User: The target is steroid Delta-isomerase from Actinomycetes: MTQKIRDTIERYVELVGSGPTQGIVDLYTEDATVEDPIGTPLRRGHEAIREFYSVFESLDRSTELRTDTVRIAGNHAAFMFDVVTVHGDQRFTVTPIDVMEFDEDGRIVRMRAYWNPEQDMRAEPA

The starting antibody Fv, numbered sequentially along each chain, is: VH: QVQLVQSGAEVKKPGASVKVSCKASGYNVTSLLTNWVRQAPGQGLEWMGEIFLDSGQTYYDEKFQGRVTMTRDTSISTAYMELSRLRSDDTAVYYCARLVFHDMQFHEYWGQGTTVTVSS VL: DIQMTQSPSFLSASVGDRVTITCRASQSIKSYLAWYQQKPEKAPKRLIYKASYLDSGVPSRFSGSGSGTEFTLTISSLQPEDFATYYCQQEVKSPLTFGQGTKLEIK

Predicted complex (target, then binder):
Amino acid sequence: MTQKIRDTIERYVELVGSGPTQGIVDLYTEDATVEDPIGTPLRRGHEAIREFYSVFESLDRSTELRTDTVRIAGNHAAFMFDVVTVHGDQRFTVTPIDVMEFDEDGRIVRMRAYWNPEQDMRAEPA
Amino acid sequence: QVQLVQSGAEVKKPGASVKVSCKASGYNVTSLLTNWVRQAPGQGLEWMGEIFLDSGQTYYDEKFQGRVTMTRDTSISTAYMELSRLRSDDTAVYYCARLVFHDMQFHEYWGQGTTVTVSS
Amino acid sequence: DIQMTQSPSFLSASVGDRVTITCRASQSIKSYLAWYQQKPEKAPKRLIYKASYLDSGVPSRFSGSGSGTEFTLTISSLQPEDFATYYCQQEVKSPLTFGQGTKLEIK
């Protein structure tokens, strides 16, 4: 169980960086929810989740899990990772903390991302 | 919803300076960088420079190096472009274009333009 | 500096026509090209970024293609509101230069 959850977290972070979008969607249960960032409208089910993650498709992006931040307790986990996007002479960095709940097969039932664009997103020369 | 408002039109004499402001308004926006672009009467768009609003780092077109200074005040969501030693061929509309983040997407917004007329 | 050259400089067309505007870079800009529309006495509006991605709210009749040094903007069925001046801009290296513009007029 703990290893299934760790595997899902590692795969999730990799797929956010590389795609494909359907690979991310397949990590979620069919009735899963995403709130990203916290305070924005809740997205429920695979169609809404696919639409959300499709925003990454136009981006030259990479991700890195901060492995020392991973905490797993029962069927819940929290972790931090970096999302870096590059466009020409611009680089954007987002550092969310994700909190997830999982089913018995290690699929994501609920995802909540904690970050504030003004504090946790930076733009700089690439 | 998101709006960039620039300072008003200016009439200047050769040799003077002008400082144009560009203020973002609207809730839940994060401004990332501002480009400054000018357009002389009947002419095309001319990129002047950019400022990264978090770091304050700037890049200028060599044509304006030594005459242009771009700054920002993040506490009031405002970017500035100052052009010194004005001459008649600096007569143009000056635009700011700002990259902002909201609704989980990157958006580019433009100010309404500031007409600067340089005449004796 | 990277020079951007648009063709044609002027284009006359009728509502319903398919129009194509080209932009050539003096060196490779990969896919870091944007297309802008500007109407008289208005600020430019970005239509396309990264050569082929439509900006938010842009009608699907607009499309972009190309990479490296040669790029196209296509309007599949021209509408009355599409008569404007169009600019390309490279976004790979400062200064982020614009093309000279293409004025699209009513025939």

All structures and binding effects here are computed, so confirming them would take experiments.

VH Phe106 rests against target Phe92, and VL Leu96 grazes target Asp89. Does VH F106D/VL L96V improve binding, or is it a liability?

Expert: It's predicted to be a severe liability, with no reliable pose. Placing a charge against target Phe92 is a plausible cause, though the swaps aren't separated.

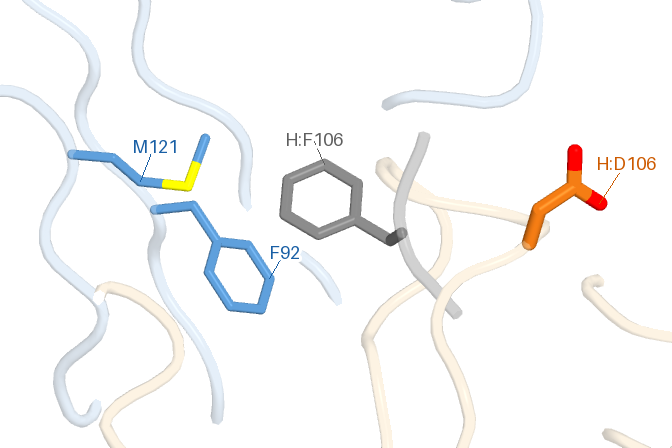
VH F106D, laid onto the earlier pose, is shown with the old side chain gray, the new orange, and target Phe92 and Met121 blue. Here and below, any dashes link polar atoms that lie close in one sampled model; only those that persist from model to model count as bonds in the text.

User: VH Met104 touches target Phe52 and Trp115; VL Tyr32 hydrogen-bonds to target Asp60 and touches His87 and Gly88. Does VH M104Y/VL Y32N reduce affinity?

Expert: Yes, predicted affinity decreases. VH Tyr104 packs more widely and hydrogen-bonds to target Asp36 and Trp115, but VL Asn32 makes no lasting contact, and some packing on target Ala123 and Pro125 disappears. The losses apparently outweigh the gains.

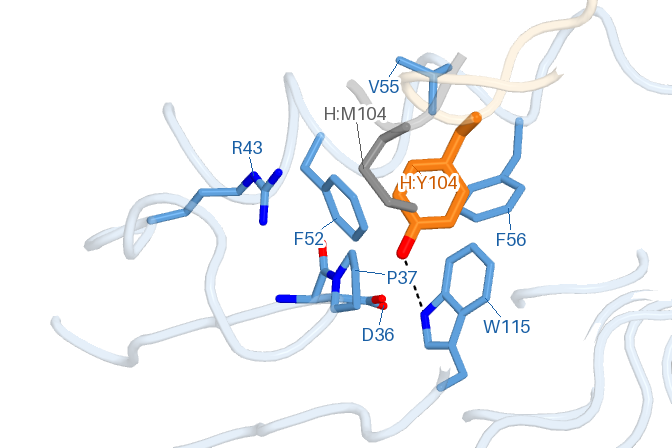
VH M104Y is shown among target Asp36, Pro37, Phe52 and Trp115.

User: VH Phe101 lies against target Trp115, Pro117 and Met121; VL Tyr49 hydrogen-bonds to target Ser58. With VH F101R/VL Y49R, would the complex be more or less stable?

Expert: Much less stable, by prediction. No trustworthy pose emerges, but arginine probably suits that nonpolar patch poorly.

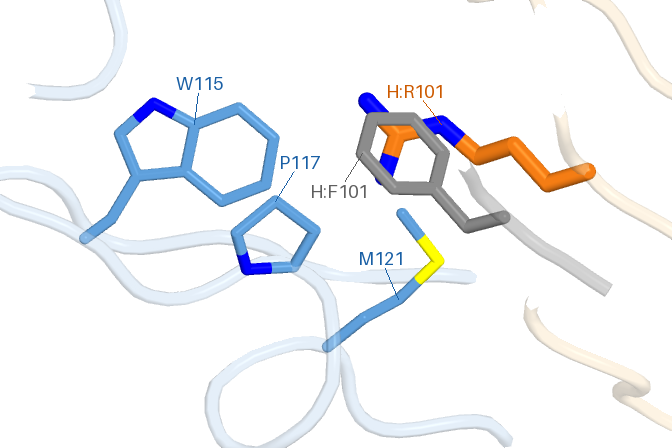
VH F101R appears beside target Trp115, Pro117 and Met121.

User: VH Thr30 touches target Pro117 and Glu118, hydrogen-bonding to the latter's backbone; VL Ser94 hydrogen-bonds to target Asp89. Is VH T30V/VL S94T enhancing, neutral or detrimental?

Expert: Enhancing, as modelled, so this mutant becomes the incumbent. VH Val30 keeps the packing without the bond, and VL Thr94 only brushes target Asp89. Valine may suit the nonpolar proline ring, but the contacts don't clearly explain the gain.

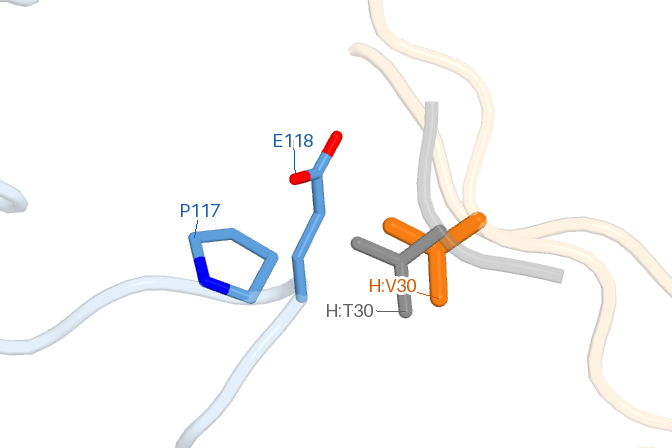
VH T30V is shown with target Pro117 and Glu118.

User: In CDR-H3, VH Met104 meets target Phe52 and Trp115, and VH Phe106 meets target Leu59 and Phe92. VL Leu96 still grazes target Asp89. Assuming VH M104F/VH F106W/VL L96V, is binding predicted to drop?

Expert: Yes, it's predicted to drop steeply, leaving no dependable pose. The larger rings may not fit, although VL L96V could also contribute.

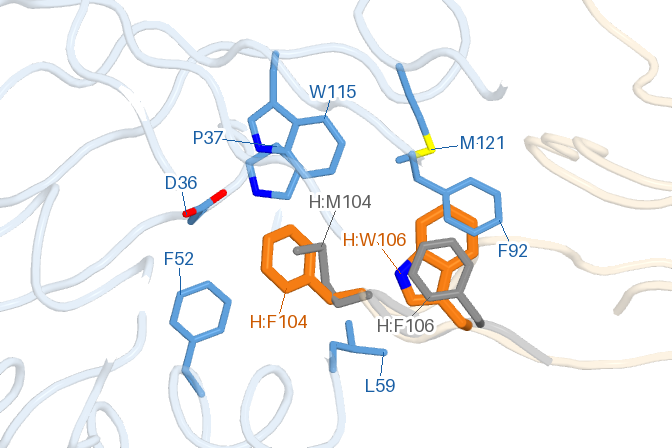
VH M104F/F106W appears with target Phe52, Leu59, Phe92 and Trp115.

User: VH Val30 sits against target Pro117 and Glu118. Would VH V30L make a stronger or weaker binder?

Expert: Weaker, in the prediction. Leucine keeps target Pro117 but trades Glu118 for Met121, suggesting a compact side chain fits better.

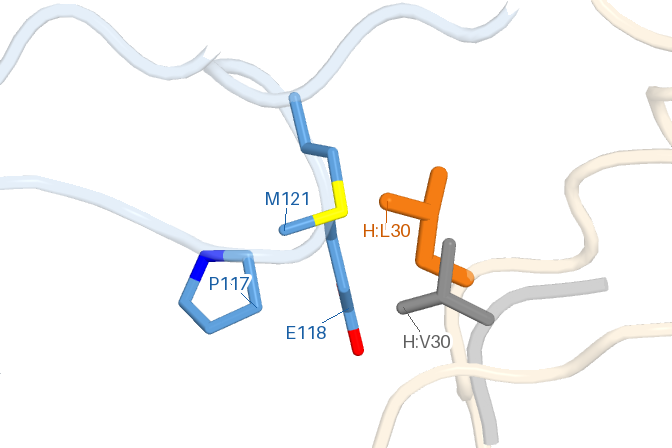
VH V30L is shown near target Pro117, Glu118 and Met121.

User: VH Phe101 covers target Trp115, Pro117 and Met121; VL Tyr32 engages target Asp60, His87 and Gly88. Is VH F101V/VL Y32V an improvement or a liability?

Expert: A major predicted liability, with no convincing pose. Valines are probably too short to replace these rings' contacts.

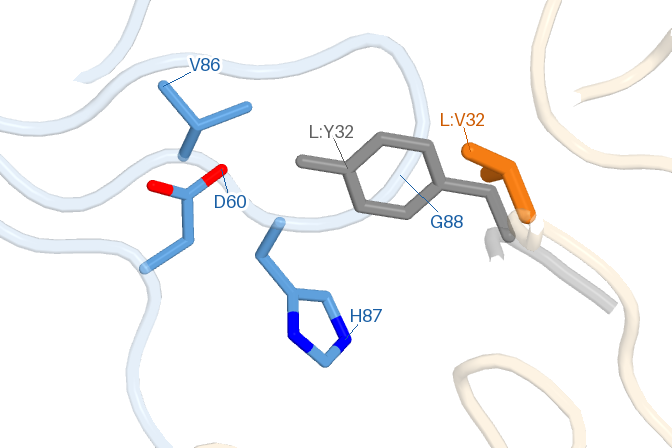
VL Y32V appears beside target Asp60, His87 and Gly88.

User: VH Leu33 touches target Gln90. VL Tyr32 hydrogen-bonds to target Asp60, while VL Lys50 salt-bridges that residue and bonds to target Ser58's backbone. Does VH L33N/VL Y32N/VL K50H reduce affinity?

Expert: Yes, computed affinity falls. VH Asn33 adds a hydrogen bond to target Gln90, but VL Asn32 only skims target Gly88 and VL His50 has no stable partner. Releasing target Asp60 is the likely cost.

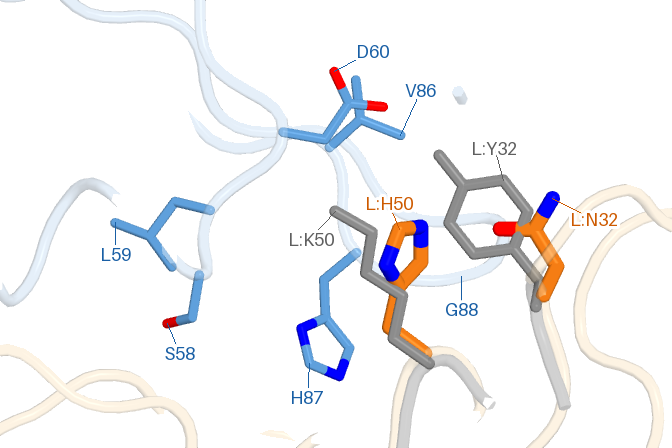
VL Y32N/K50H is shown with target Ser58, Asp60 and Gly88.

User: VH Leu33 leans on target Gln90, and VL Tyr53 on target Ser58. Would VH L33S/VL Y53F make the complex more or less stable?

Expert: Less stable, as modelled. VH Ser33 hydrogen-bonds to target Gln90, and VL Phe53 keeps its contact. Nearby VH residues lose target Ala123, so serine may provide too little nonpolar bulk.

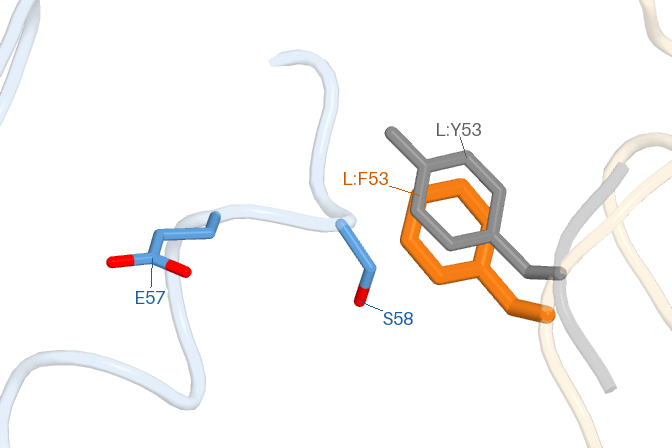
VL Y53F appears near target Glu57 and Ser58.

User: VL Leu96, in CDR-L3, scarcely reaches target Asp89. How would you classify VL L96Y: enhancing, neutral or detrimental?

Expert: Enhancing, by prediction, making it the incumbent. The tyrosine only brushes target Asp89 and Gln90, so the benefit may be indirect. VH Glu50 escapes the like charge of target Asp89 and hydrogen-bonds to Gln90, while VH Phe106 gains target Met121.

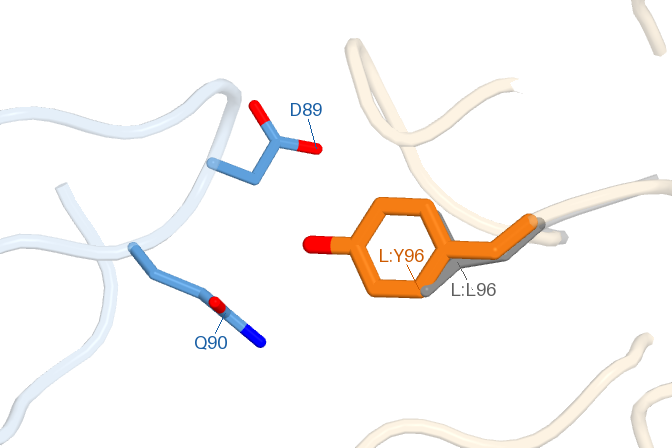
VL L96Y is shown with target Asp89 and Gln90.

User: VL Val92 now shares a backbone hydrogen bond with target Asp89, which VL Tyr96 lightly touches. Assume VL V92L/Y96L: is binding expected to drop?

Expert: Yes, it's expected to drop. The backbone bond survives and VL Leu96 grazes target Asp89, but VH Glu50 again sits near that like charge. Undoing the tyrosine swap probably explains the decline.

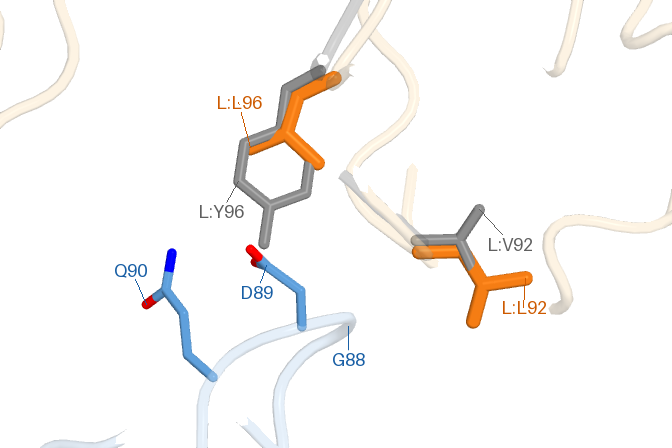
VL V92L/Y96L appears beside target Gly88, Asp89 and Gln90.

User: VH Glu50 bonds to target Gln90, VL Lys50 holds target Ser58 and Asp60, and VL Tyr96 skims target Asp89 and Gln90. Is the VH E50Q/VL K50N/VL Y96K mutant stronger or weaker?

Expert: Far weaker, as computed. VL Lys96 salt-bridges target Asp89, which VH Gln50 just reaches, and VL Asn50 bonds to target Gly88's backbone. These apparently cannot offset losing the bridge to target Asp60 and packing on Ala123.

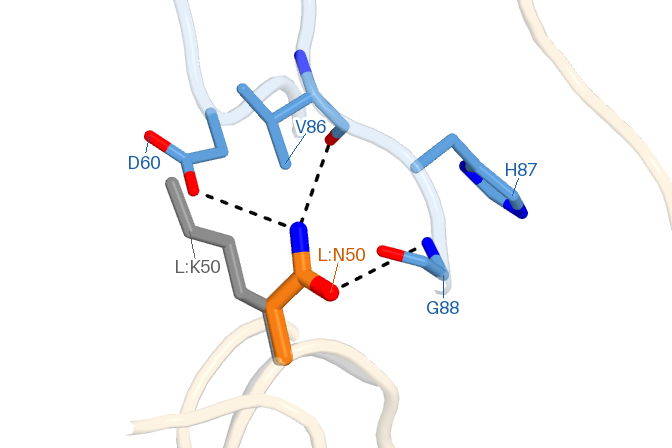
VL K50N is shown near target Asp60 and Gly88, with the old binder laid onto the new pose.

User: VH Leu33 contacts target Gln90 and Phe92; VH Phe52 contacts target Gln90 and Ala123 through Pro125. Does VH L33I/F52Y help binding or hurt it?

Expert: It's predicted to help, and becomes the incumbent. VH Ile33 adds target Ala123, VH Tyr52 keeps all but target Gln90, and VL Tyr96 now hydrogen-bonds to target Asp89 and Gln90. Together the swaps may seat these target strands better.

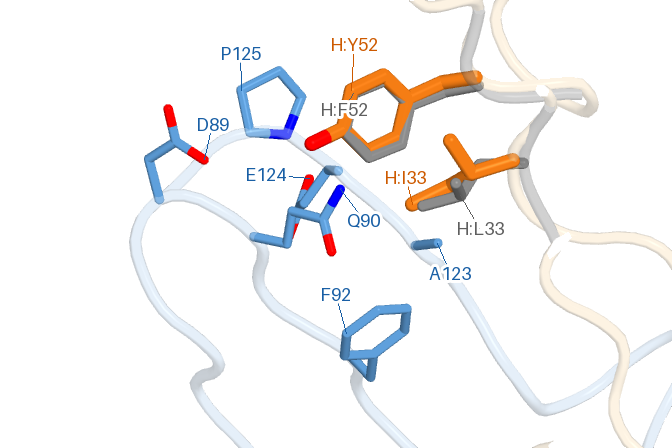
VH L33I/F52Y appears with target Gln90, Phe92, Ala123 and Pro125.

User: VL Tyr32 holds target Asp60, His87 and Gly88; VL Tyr53 touches target Ser58. Does VL Y32H/Y53L lower affinity?

Expert: Yes, predicted affinity falls sharply. VL His32 merely grazes target Gly88, and VL Leu53 has no consistent contact. The shorter side chains probably cannot span these gaps.

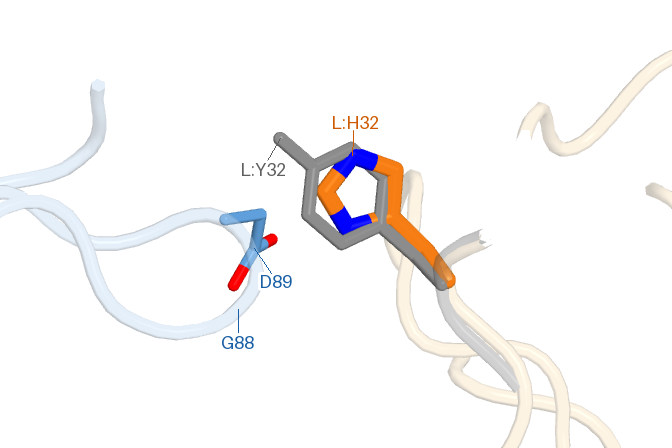
VL Y32H is shown near target Gly88 and Asp89, with the old binder laid onto the new pose.

User: VH Glu50 hydrogen-bonds to target Gln90, and framework residue VL Tyr49 to target Ser58. With VH E50L/VL Y49N, is the complex more or less stable?

Expert: About equally stable in the prediction, so the incumbent stays. VH Leu50 brushes target Gln90, and VL Asn49 target His87. Both hydrogen bonds seem dispensable, unless opposing effects cancel.

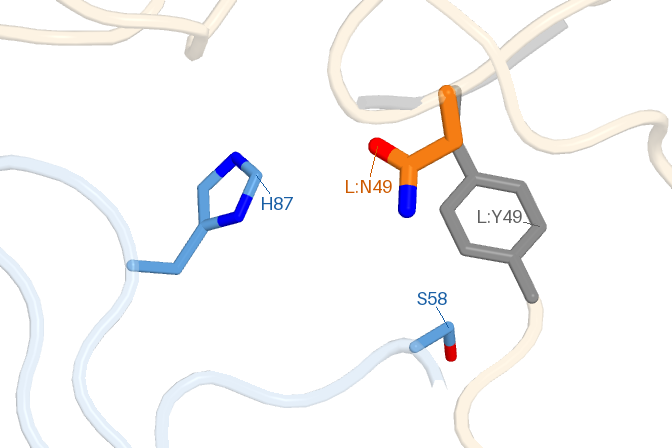
VL Y49N appears with target Ser58 and His87.

User: VH Val29 grazes target Glu118, VH Gln105 touches target Val55, and VL Val92 pairs backbones with target Asp89. Is VH V29I/VH Q105R/VL V92N enhancing, neutral or detrimental?

Expert: Enhancing, as computed, giving a new incumbent. VH Ile29 makes no regular contact, the other two keep theirs, and VL Tyr32 adds packing against target Asp60. These small changes leave the cause unclear.

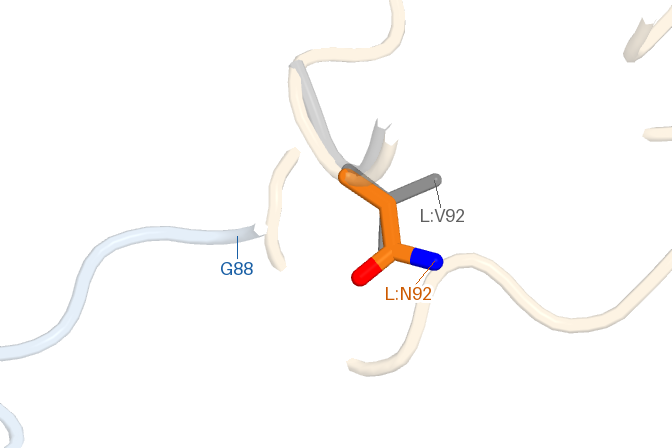
VL V92N is shown beside target Gly88.

User: VH Ile33 touches target Gln90 and Phe92, VL Tyr49 bonds to target Ser58, and VL Thr94's backbone bonds to target Asp89. Assuming VH I33Q/VL Y49H/VL T94H, does predicted binding drop?

Expert: Yes, predicted binding drops greatly. VL His94 gains contacts with target Asp89 as VL Tyr96 loses them, while VH Gln33 and VL His49 hardly reach the target. Lost nonpolar packing at VH 33 probably contributes.

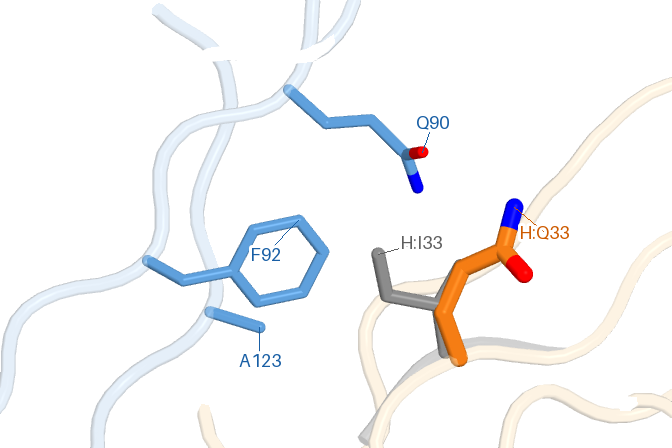
VH I33Q appears near target Gln90, Phe92 and Ala123.

User: Which design is best overall?

Expert: The incumbent, carrying VH V29I/T30V/L33I/F52Y/Q105R and VL V92N/S94T/L96Y, is predicted to bind far better than the start: VH: QVQLVQSGAEVKKPGASVKVSCKASGYNIVSLITNWVRQAPGQGLEWMGEIYLDSGQTYYDEKFQGRVTMTRDTSISTAYMELSRLRSDDTAVYYCARLVFHDMRFHEYWGQGTTVTVSS VL: DIQMTQSPSFLSASVGDRVTITCRASQSIKSYLAWYQQKPEKAPKRLIYKASYLDSGVPSRFSGSGSGTEFTLTISSLQPEDFATYYCQQENKTPYTFGQGTKLEIK

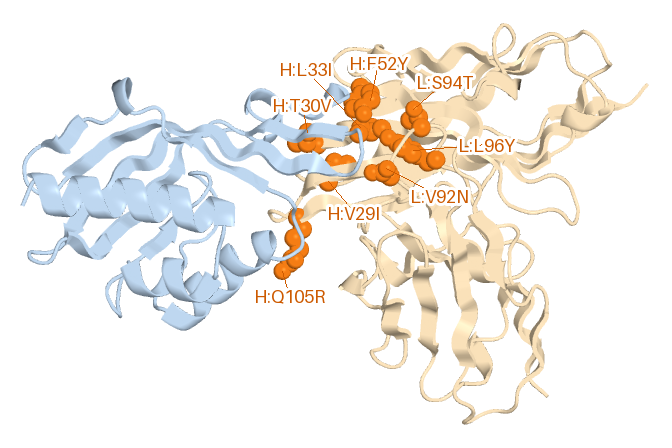
The final complex shows the target pale blue, the binder pale orange and the changed side chains as orange spheres.

User: What does this target want from a binder?

Expert: The predictions favor nonpolar packing on target Phe52, Phe92, Trp115, Pro117 and Met121, supplied by VH Leu32, Ile33, Leu99, Phe101, Met104 and Phe106. They prefer valine to leucine at VH 30, and retain an aromatic ring at VH 52 along target Ala123 through Pro125.

On the polar side, they favor VL Tyr32 and Lys50 at target Asp60, VL Tyr53 at target Ser58, and VL Tyr96 at target Asp89 and Gln90, supported by backbone bonds from VL 92 and 94.

They disfavor charges at VH 101 and 106, larger rings at VH 104 and 106, polar residues at VH 33, and replacing VL Tyr32 or Lys50, though these warnings all come from combined swaps. New hydrogen bonds or salt bridges seldom appear to repay the loss of established contacts.